The target is an AAA+ ATPase domain-containing protein from Actinomycetes.

Target sequence, possibly a single domain: MGYPGRLILLCGLPGSGKTTLARRLARELPAIRLCPDEWLSGLGVDPYAEEARDRLEGLLRQHAYELLRLGQDVILEFGFWARAERDELRLAARALGAAVELRYLDVPLDVLWRRLESRNSAGAQEVALISKDAIERWAKVFQAPDQDELALFDKPHVQRDG

Starting nanobody, numbered sequentially: QVQLVESGGGLVQTGGSLRLSCAASGRTSSIKAIGWFRQAPGKEREFVSSIIFINDVTFYANSVKGRFTISRDNAKNTVYLQMNSLKAEDTAVYYCAARLSYPRDFDSPRSYGYWGQGTQVTVSS

Computed backbone of the complex, before any changes:
């Protein structure tokens, strides 16, 4: 098997269901999930320490490229709010000869709020509470992919004969 | 590696104006947001304003809305804070800060990885 693995980018705001989708895909393909939140949590790092997250995401990108070169499918759960970030990963995957998918989880803001509100009510005291105002601010920053951008990515190919 | 240098601080009377500058150097193309924070003696560093480089969306602390304006000049890698109608409670050391990751929370100091040295703003009666 001489072909690179397939890169899968999960795009969406917090609460959009990225982790749920990533876990399902990881079993079905199979694929390796690279989720910065899980790594930071496992290291005991403050989830709001953005310098540490930035460094970690850089390392996980390089690790993803190594895995792709070895033929392993990889899922990145980075959120991918910015068009420029999605372009960068798409072009990098193309340079490796790897297929690349963008899975956009388009969830209405009121649904996101209900999911996160439920999480805040049930969560531990040490988990940072997310306000409705924060969700509205996130939405102002998030560059949702349009149909022209989505067309730049490969179509999902979920079955492997083998 | 990003370096930030603030300038424009000084002494001004109540009701006056100052314009602070935050000049960035190094890996400036990687900057995703710049924020301004301030710290008065004996107090915690507090959020003032931020600008998100993706789409130039701006945010302001309630205490400065309508008086302060954040803006940037992409060609000069510089962000400005125009401070109008200054009050005694605006007296503080003002810091600019940059983050290289895409923002999730941009009104907390821990959300920023790179900091300038600060510039003193003193507002007298």
């Amino acid at each position: 098997m001489g072909y690179p693995g397939r890169l899968i980018l999960l795009c969406g705001l917090p609460g959009s269901g990225k982790t749920t989708l990533a876990r399902r895909l990881a079993r079905e393909l199979p694929a390796i999930r690279l989720c910065p939140d899980e790594w930071l949590s496992g290291l005991g790092v403050d989830p709001y320490a953005e310098e540490a997250r930035d460094r970690l995401e850089g390392l996980l990108r390089q690790h993803a490229y190594e895995l792709l070169r070895l033929g392993q499918d990889v899922i990145l759960e980075f959120g991918f709010w910015a068009r420029a970030e999605r372009d960068e990963l798409r072009l990098a995957a193309r340079a490796l000869g790897a297929a690349v998918e963008l899975r956009y989880l388009d969830v209405p803001l009121d649904v996101l709020w209900r999911r996160l509100e439920s999480r805040n009510s049930a969560g531990a005291q040490e988990v940072a509470l997310i306000s409705k105002d924060a969700i509205e601010r996130w939405a102002k920053v998030f560059q949702a992919p349009d149909q022209d951008e989505l067309a730049l990515f490969d179509k999902p190919h979920v079955q492997r004969d083998g | 590696q990003v370096q930030l240098v603030e300038s424009g601080g000084g002494l001004v009377q109540t009701g006056g104006s100052l314009r602070l500058s935050c000049a960035a150097s190094g890996r400036t193309s990687s900057i995703k947001a710049i924020g301004w924070f301030r710290q008065a003696p004996g107090k915690e560093r507090e959020f003032v304003s931020s600008i998100i480089f993706i789409n130039d969306v701006t945010f302001y602390a309630n205490s400065v809305k309508g008086r302060f304006t954040i803006s940037r000049d992409n060609a000069k890698n510089t962000v400005y804070l125009q401070m109008n109608s200054l009050k005694a409670e605006d007296t503080a050391v003002y810091y600019c800060a940059a983050r290289l990751s895409y923002p999730r929370d941009f009104d907390s100091p821990r959300s920023y990885g790179y900091w300038g040295q600060g510039t003193q703003v003193t507002v007298s009666s």

The structures and binding outcomes described here are all computed, not measured.

The first variant, L100→I in the nanobody's CDR3, increases predicted affinity and becomes the reference. Leucine packs against target D54; isoleucine keeps that contact, packs against E50 and hydrogen-bonds to it through the backbone. Binder Y114 gains a hydrogen bond to target E51, while binder R99 stops packing on E50. The altered branching may seat the loop better on this acidic patch.

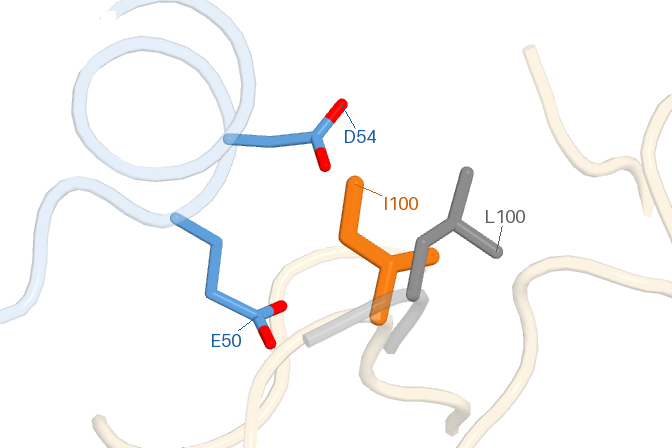
L100→I beside target E50 and D54, with the old side chain gray, the new one orange and target residues blue. Dashes in these pictures mark polar contacts in a single prediction; the text follows the consensus of the predictions, so the two can differ.

P103→Y + Y112→W, both in CDR3, is favored by the calculation and is carried forward. Proline grazes target W81, whereas tyrosine grazes P47 and R53. Either aromatic at 112 only brushes target E50. Such faint contacts do not explain the gain.

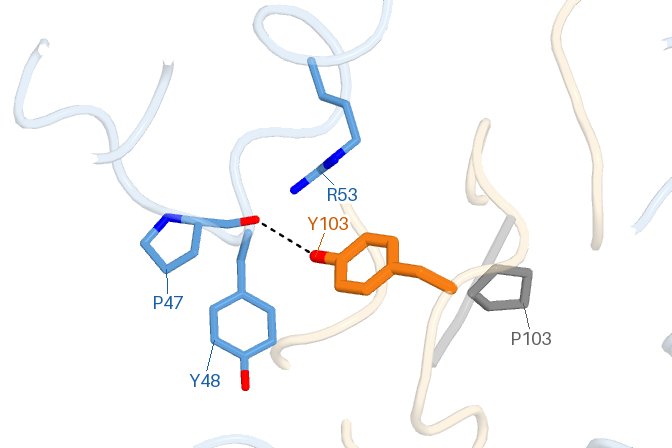
P103→Y with target P47, Y48 and R53.

With N55→Y + Y103→S, predicted binding is greatly reduced, and the reference stands. In CDR2, N55 hydrogen-bonds to the backbone of target K140, while Y103 lies lightly against the target. The variant cannot be placed reliably, so neither its new contacts nor the responsible replacement can be identified.

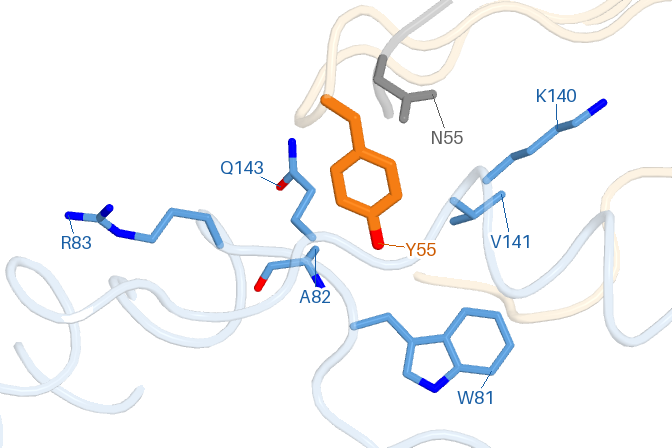
N55→Y near target K140, V141 and Q143.

G113→D in CDR3 decreases predicted affinity and is dropped. Glycine's backbone hydrogen bond to target E50 gives way to packing by aspartate. Binder R99 loses its salt bridge to E50, and I100 and S101 lose their backbone bonds to it. Placing one carboxylate beside another probably unsettles this network, despite new contacts from binder Y103 to target F78 and W81.

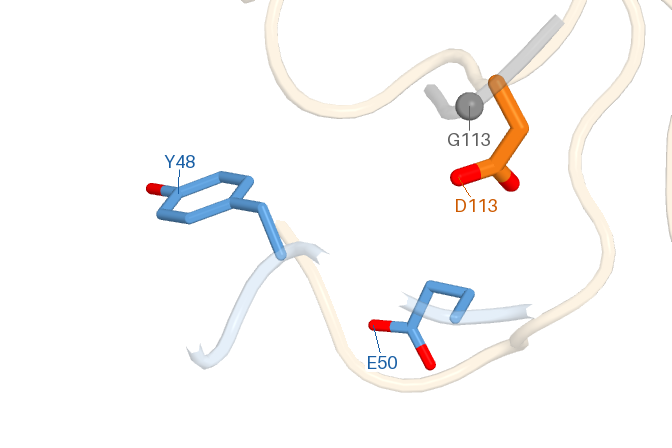
G113→D with target Y48 and E50.

I52→F in CDR2 improves predicted binding, giving a new reference. Both side chains pack against V141 on a target helix, and binder V57 now joins them there. The broader ring plausibly covers this hydrophobic spot more fully.

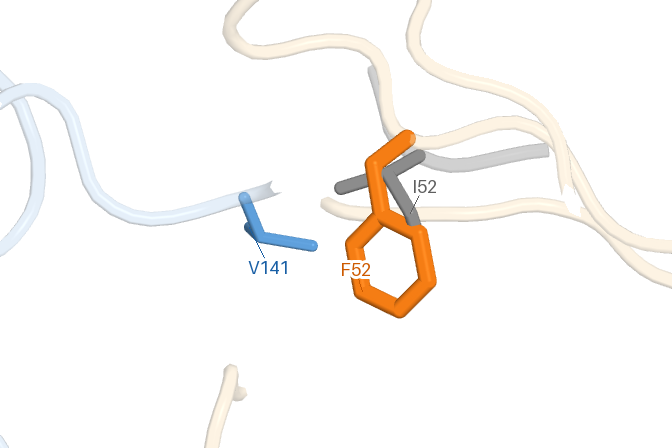
I52→F with target V141.

The variant F52→L + V57→E + I100→N + Y103→W is far less likely to bind, by the model, and is discarded. In the reference, F52 and V57 cover target V141, I100 rests on E50, E51 and D54, and Y103 contacts R53 and the F78 backbone. No dependable arrangement emerges for the variant. Making two hydrophobic contact residues polar may be costly, but the four effects cannot be separated.

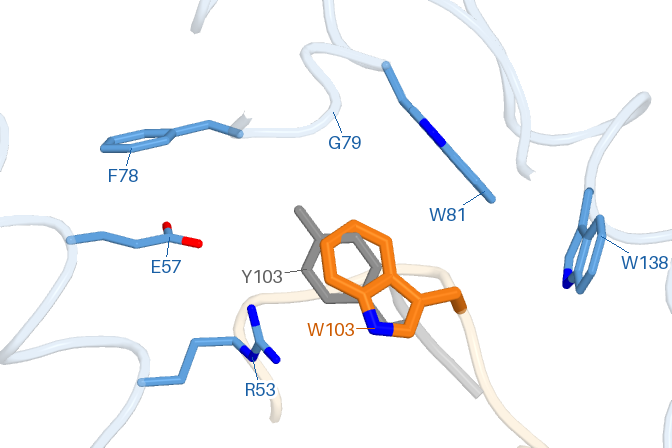
Y103→W among target R53, F78, W81 and W138.

I100→L + S101→R leaves predicted binding essentially unchanged, so the reference is kept. Leucine retains the contacts with target E50 but not E51 or D54. Arginine exchanges serine's hydrogen bonds to E50 for packing on E50 and the like-charged R53. Binder Y103 gains packing on target P14 and W138, and these gains and losses may cancel.

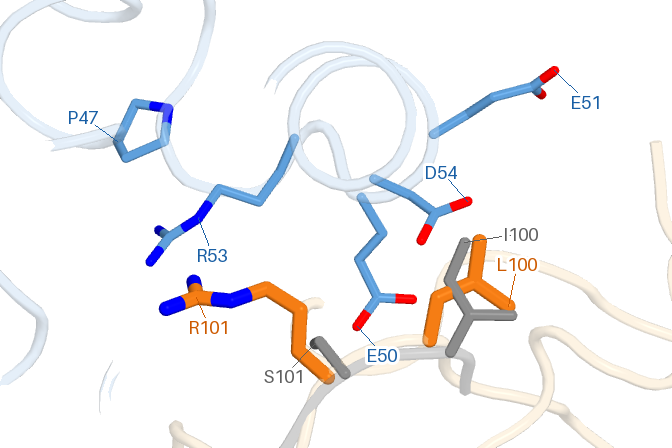
I100→L + S101→R with target E50, E51, R53 and D54.

The calculation strongly disfavors R99→N + R104→A + F106→I + R110→Y, all in CDR3, and the reference stays. Asparagine turns a faint contact with target E50 into a hydrogen bond, but alanine gives up R104's hold on target P47, Y48 and W138. Isoleucine keeps R137 while losing W138 and V141, and tyrosine leaves Y48. Binder S101 also loses its bonds to E50. This broad loss of contact probably accounts for the decline.

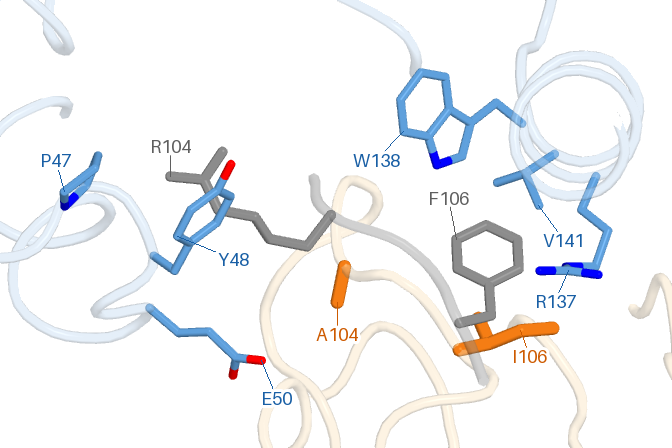
R104→A + F106→I with target P47, Y48, R137, W138 and V141.

Predicted affinity increases with I54→N + I100→L + S101→R + Y103→F, which becomes the reference. In CDR2, asparagine gives up packing on target A82, keeps the Q143 contacts and adds a hydrogen bond to the V141 backbone. Phenylalanine trades target R53 and F78 for the less polar P14 and W138. L100 and R101 both bond to target E50 through their backbones. In CDR1, S30 gains a hydrogen bond to target D54 and K32 a salt bridge to E85, although R27 approaches the like-charged R55. Because the replacements at 100 and 101 were neutral as a pair, the gain probably involves 54, 103 or both.

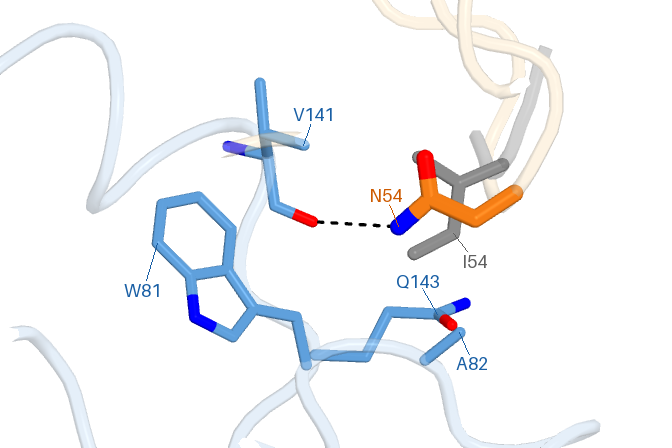
I54→N with target W81, A82, V141 and Q143.

S30→G + Y102→H reduces predicted binding and is not retained. Glycine lacks the hydroxyl with which serine bonds to target D54. Histidine still meets target W81 and V141, but loses tyrosine's contact with A82. Either loss could matter.

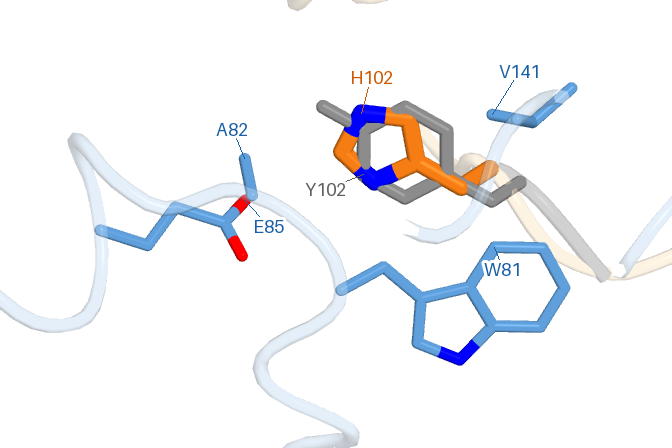
Y102→H with target W81, A82, E85 and V141.

S111→I in CDR3 is disfavored by the calculation, leaving the reference in place. Serine hardly reaches target Y48 and E50, whereas isoleucine packs on Y48. However, binder R104 loses its backbone hydrogen bond to target W138, suggesting that the added bulk shifts the loop at a net cost.

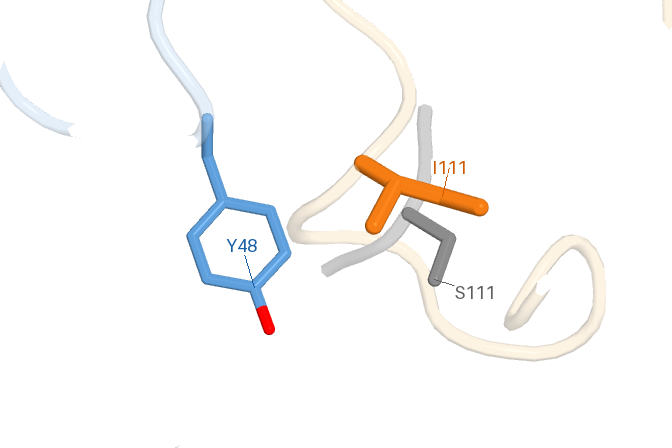
S111→I with target Y48.

For L100→I + D105→N + F106→G + Y114→W, predicted affinity decreases sharply, and the variant is set aside. Position 100 keeps its contacts, and tryptophan at 114 packs on target E50 and E51, where tyrosine only skims E51. But neutral asparagine cannot keep D105's salt bridge to target R137, and glycine removes F106's packing on R137, W138 and V141. Releasing this helix is the likeliest cause.

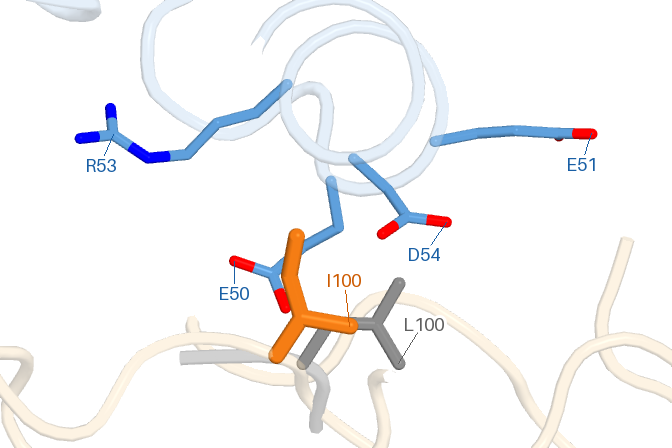
L100→I with target E50, E51, R53 and D54.

F106→I alone makes little difference to predicted binding, and the reference keeps phenylalanine. Isoleucine holds target R137 but loses W138 and V141, while binder Q1 gains a backbone bond to target E51. The ring thus appears dispensable here, and this replacement alone is unlikely to explain the earlier decline that included it.

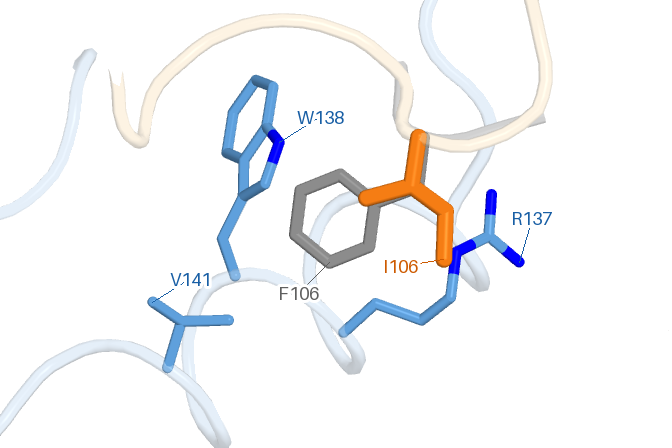
F106→I with target R137, W138 and V141.

N54→P + R99→G + F106→D + R110→L is less likely to bind, by the model, and is rejected. Proline loses N54's hydrogen bonds to target V141 and Q143, and neighboring N55 loses its bonds too. Position 99 remains marginal, and leucine at 110 leaves target Y48. Aspartate at 106 swaps packing for a salt bridge to target R137, and binder R104 forms one with E50, but K32's bridge to target E85 disappears. The new charge pairs apparently fail to compensate.

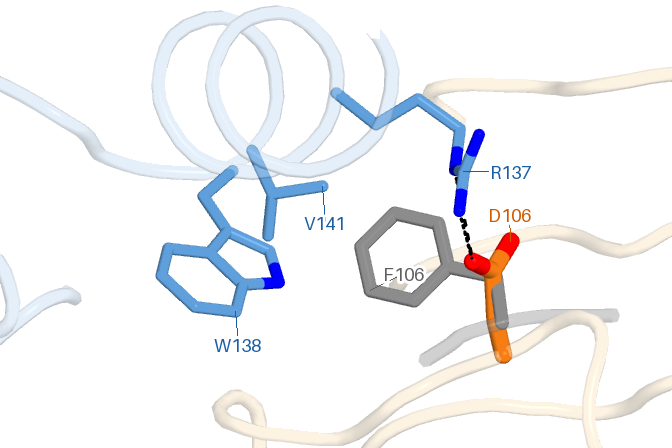
F106→D with target R137, W138 and V141.

N55→R + F103→P + R104→P + R110→E lowers predicted affinity, so the reference holds. Arginine at 55 still bonds to the target K140 backbone, but not to V141. Both prolines contact target W138, and P103 meets W81, yet P14, P47 and Y48 are released. Glutamate at 110 scarcely reaches Y48. Weaker coverage of these target loops may explain the result.

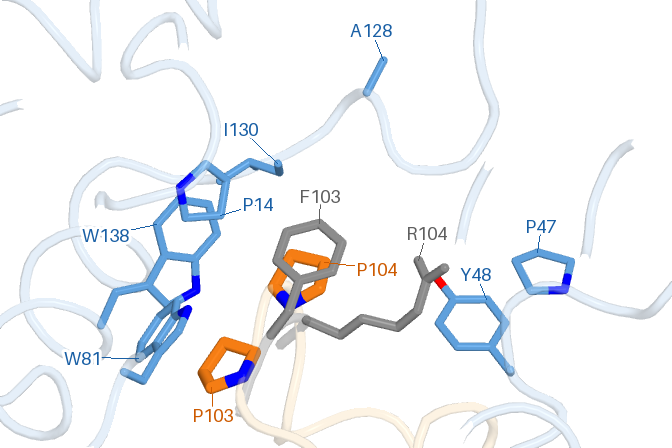
F103→P + R104→P with target P14, P47, Y48, W81 and W138.

With F106→L + R110→E, predicted binding is reduced, and the reference is unchanged. Leucine retains only target R137, and glutamate loses arginine's packing on Y48. Binder R104 gains a salt bridge to target E50, and R101 a bond to the P47 backbone. Since the similar F106→I is tolerated, suspicion falls on R110→E, which brings negative charge toward an acidic region, though it is not tested alone.

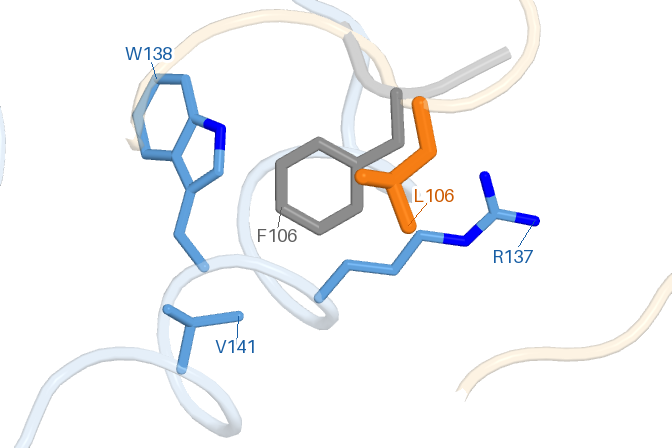
F106→L with target R137, W138 and V141.

The best design is the last reference, which carries I52→F + I54→N + S101→R + P103→F + Y112→W, with leucine restored at 100. The calculation favors it strongly over the starting nanobody and models its interface with confidence.

Final sequence: QVQLVESGGGLVQTGGSLRLSCAASGRTSSIKAIGWFRQAPGKEREFVSSIFFNNDVTFYANSVKGRFTISRDNAKNTVYLQMNSLKAEDTAVYYCAARLRYFRDFDSPRSWGYWGQGTQVTVSS

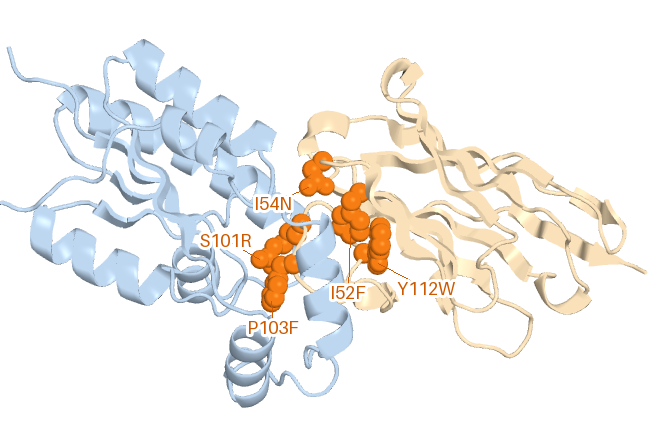
The final complex, with the target pale blue, the binder pale orange and side chains that differ from the start as orange spheres.

On this target, the predictions favor hydrophobic cover over V141, supplied by binder F52, V57 and F59, with the aromatic at 52 supported by a single replacement. Alongside, small amides at binder 54 and 55 bond to the target backbone at K140, V141 and Q143. Binder Y102 and F103 provide rings for target W81, A82, P14 and W138. Position 106 accepts phenylalanine or isoleucine against target R137, which also pairs with the acidic D105 and D107 of the binder.

The target's acidic residues suit hydrogen-bond donors and positive charge: the binder backbone at 100 and 101 meets E50, S30 meets D54, and K32 meets E85. Leucine or isoleucine serves at 100. Arginines at binder 104 and 110 cover the target's P47–Y48 loop and appear worth keeping, although the evidence comes only from combined replacements. The predictions argue against an acid at binder 113, a bulky branched residue at 111, and stripping several CDR3 contacts at once.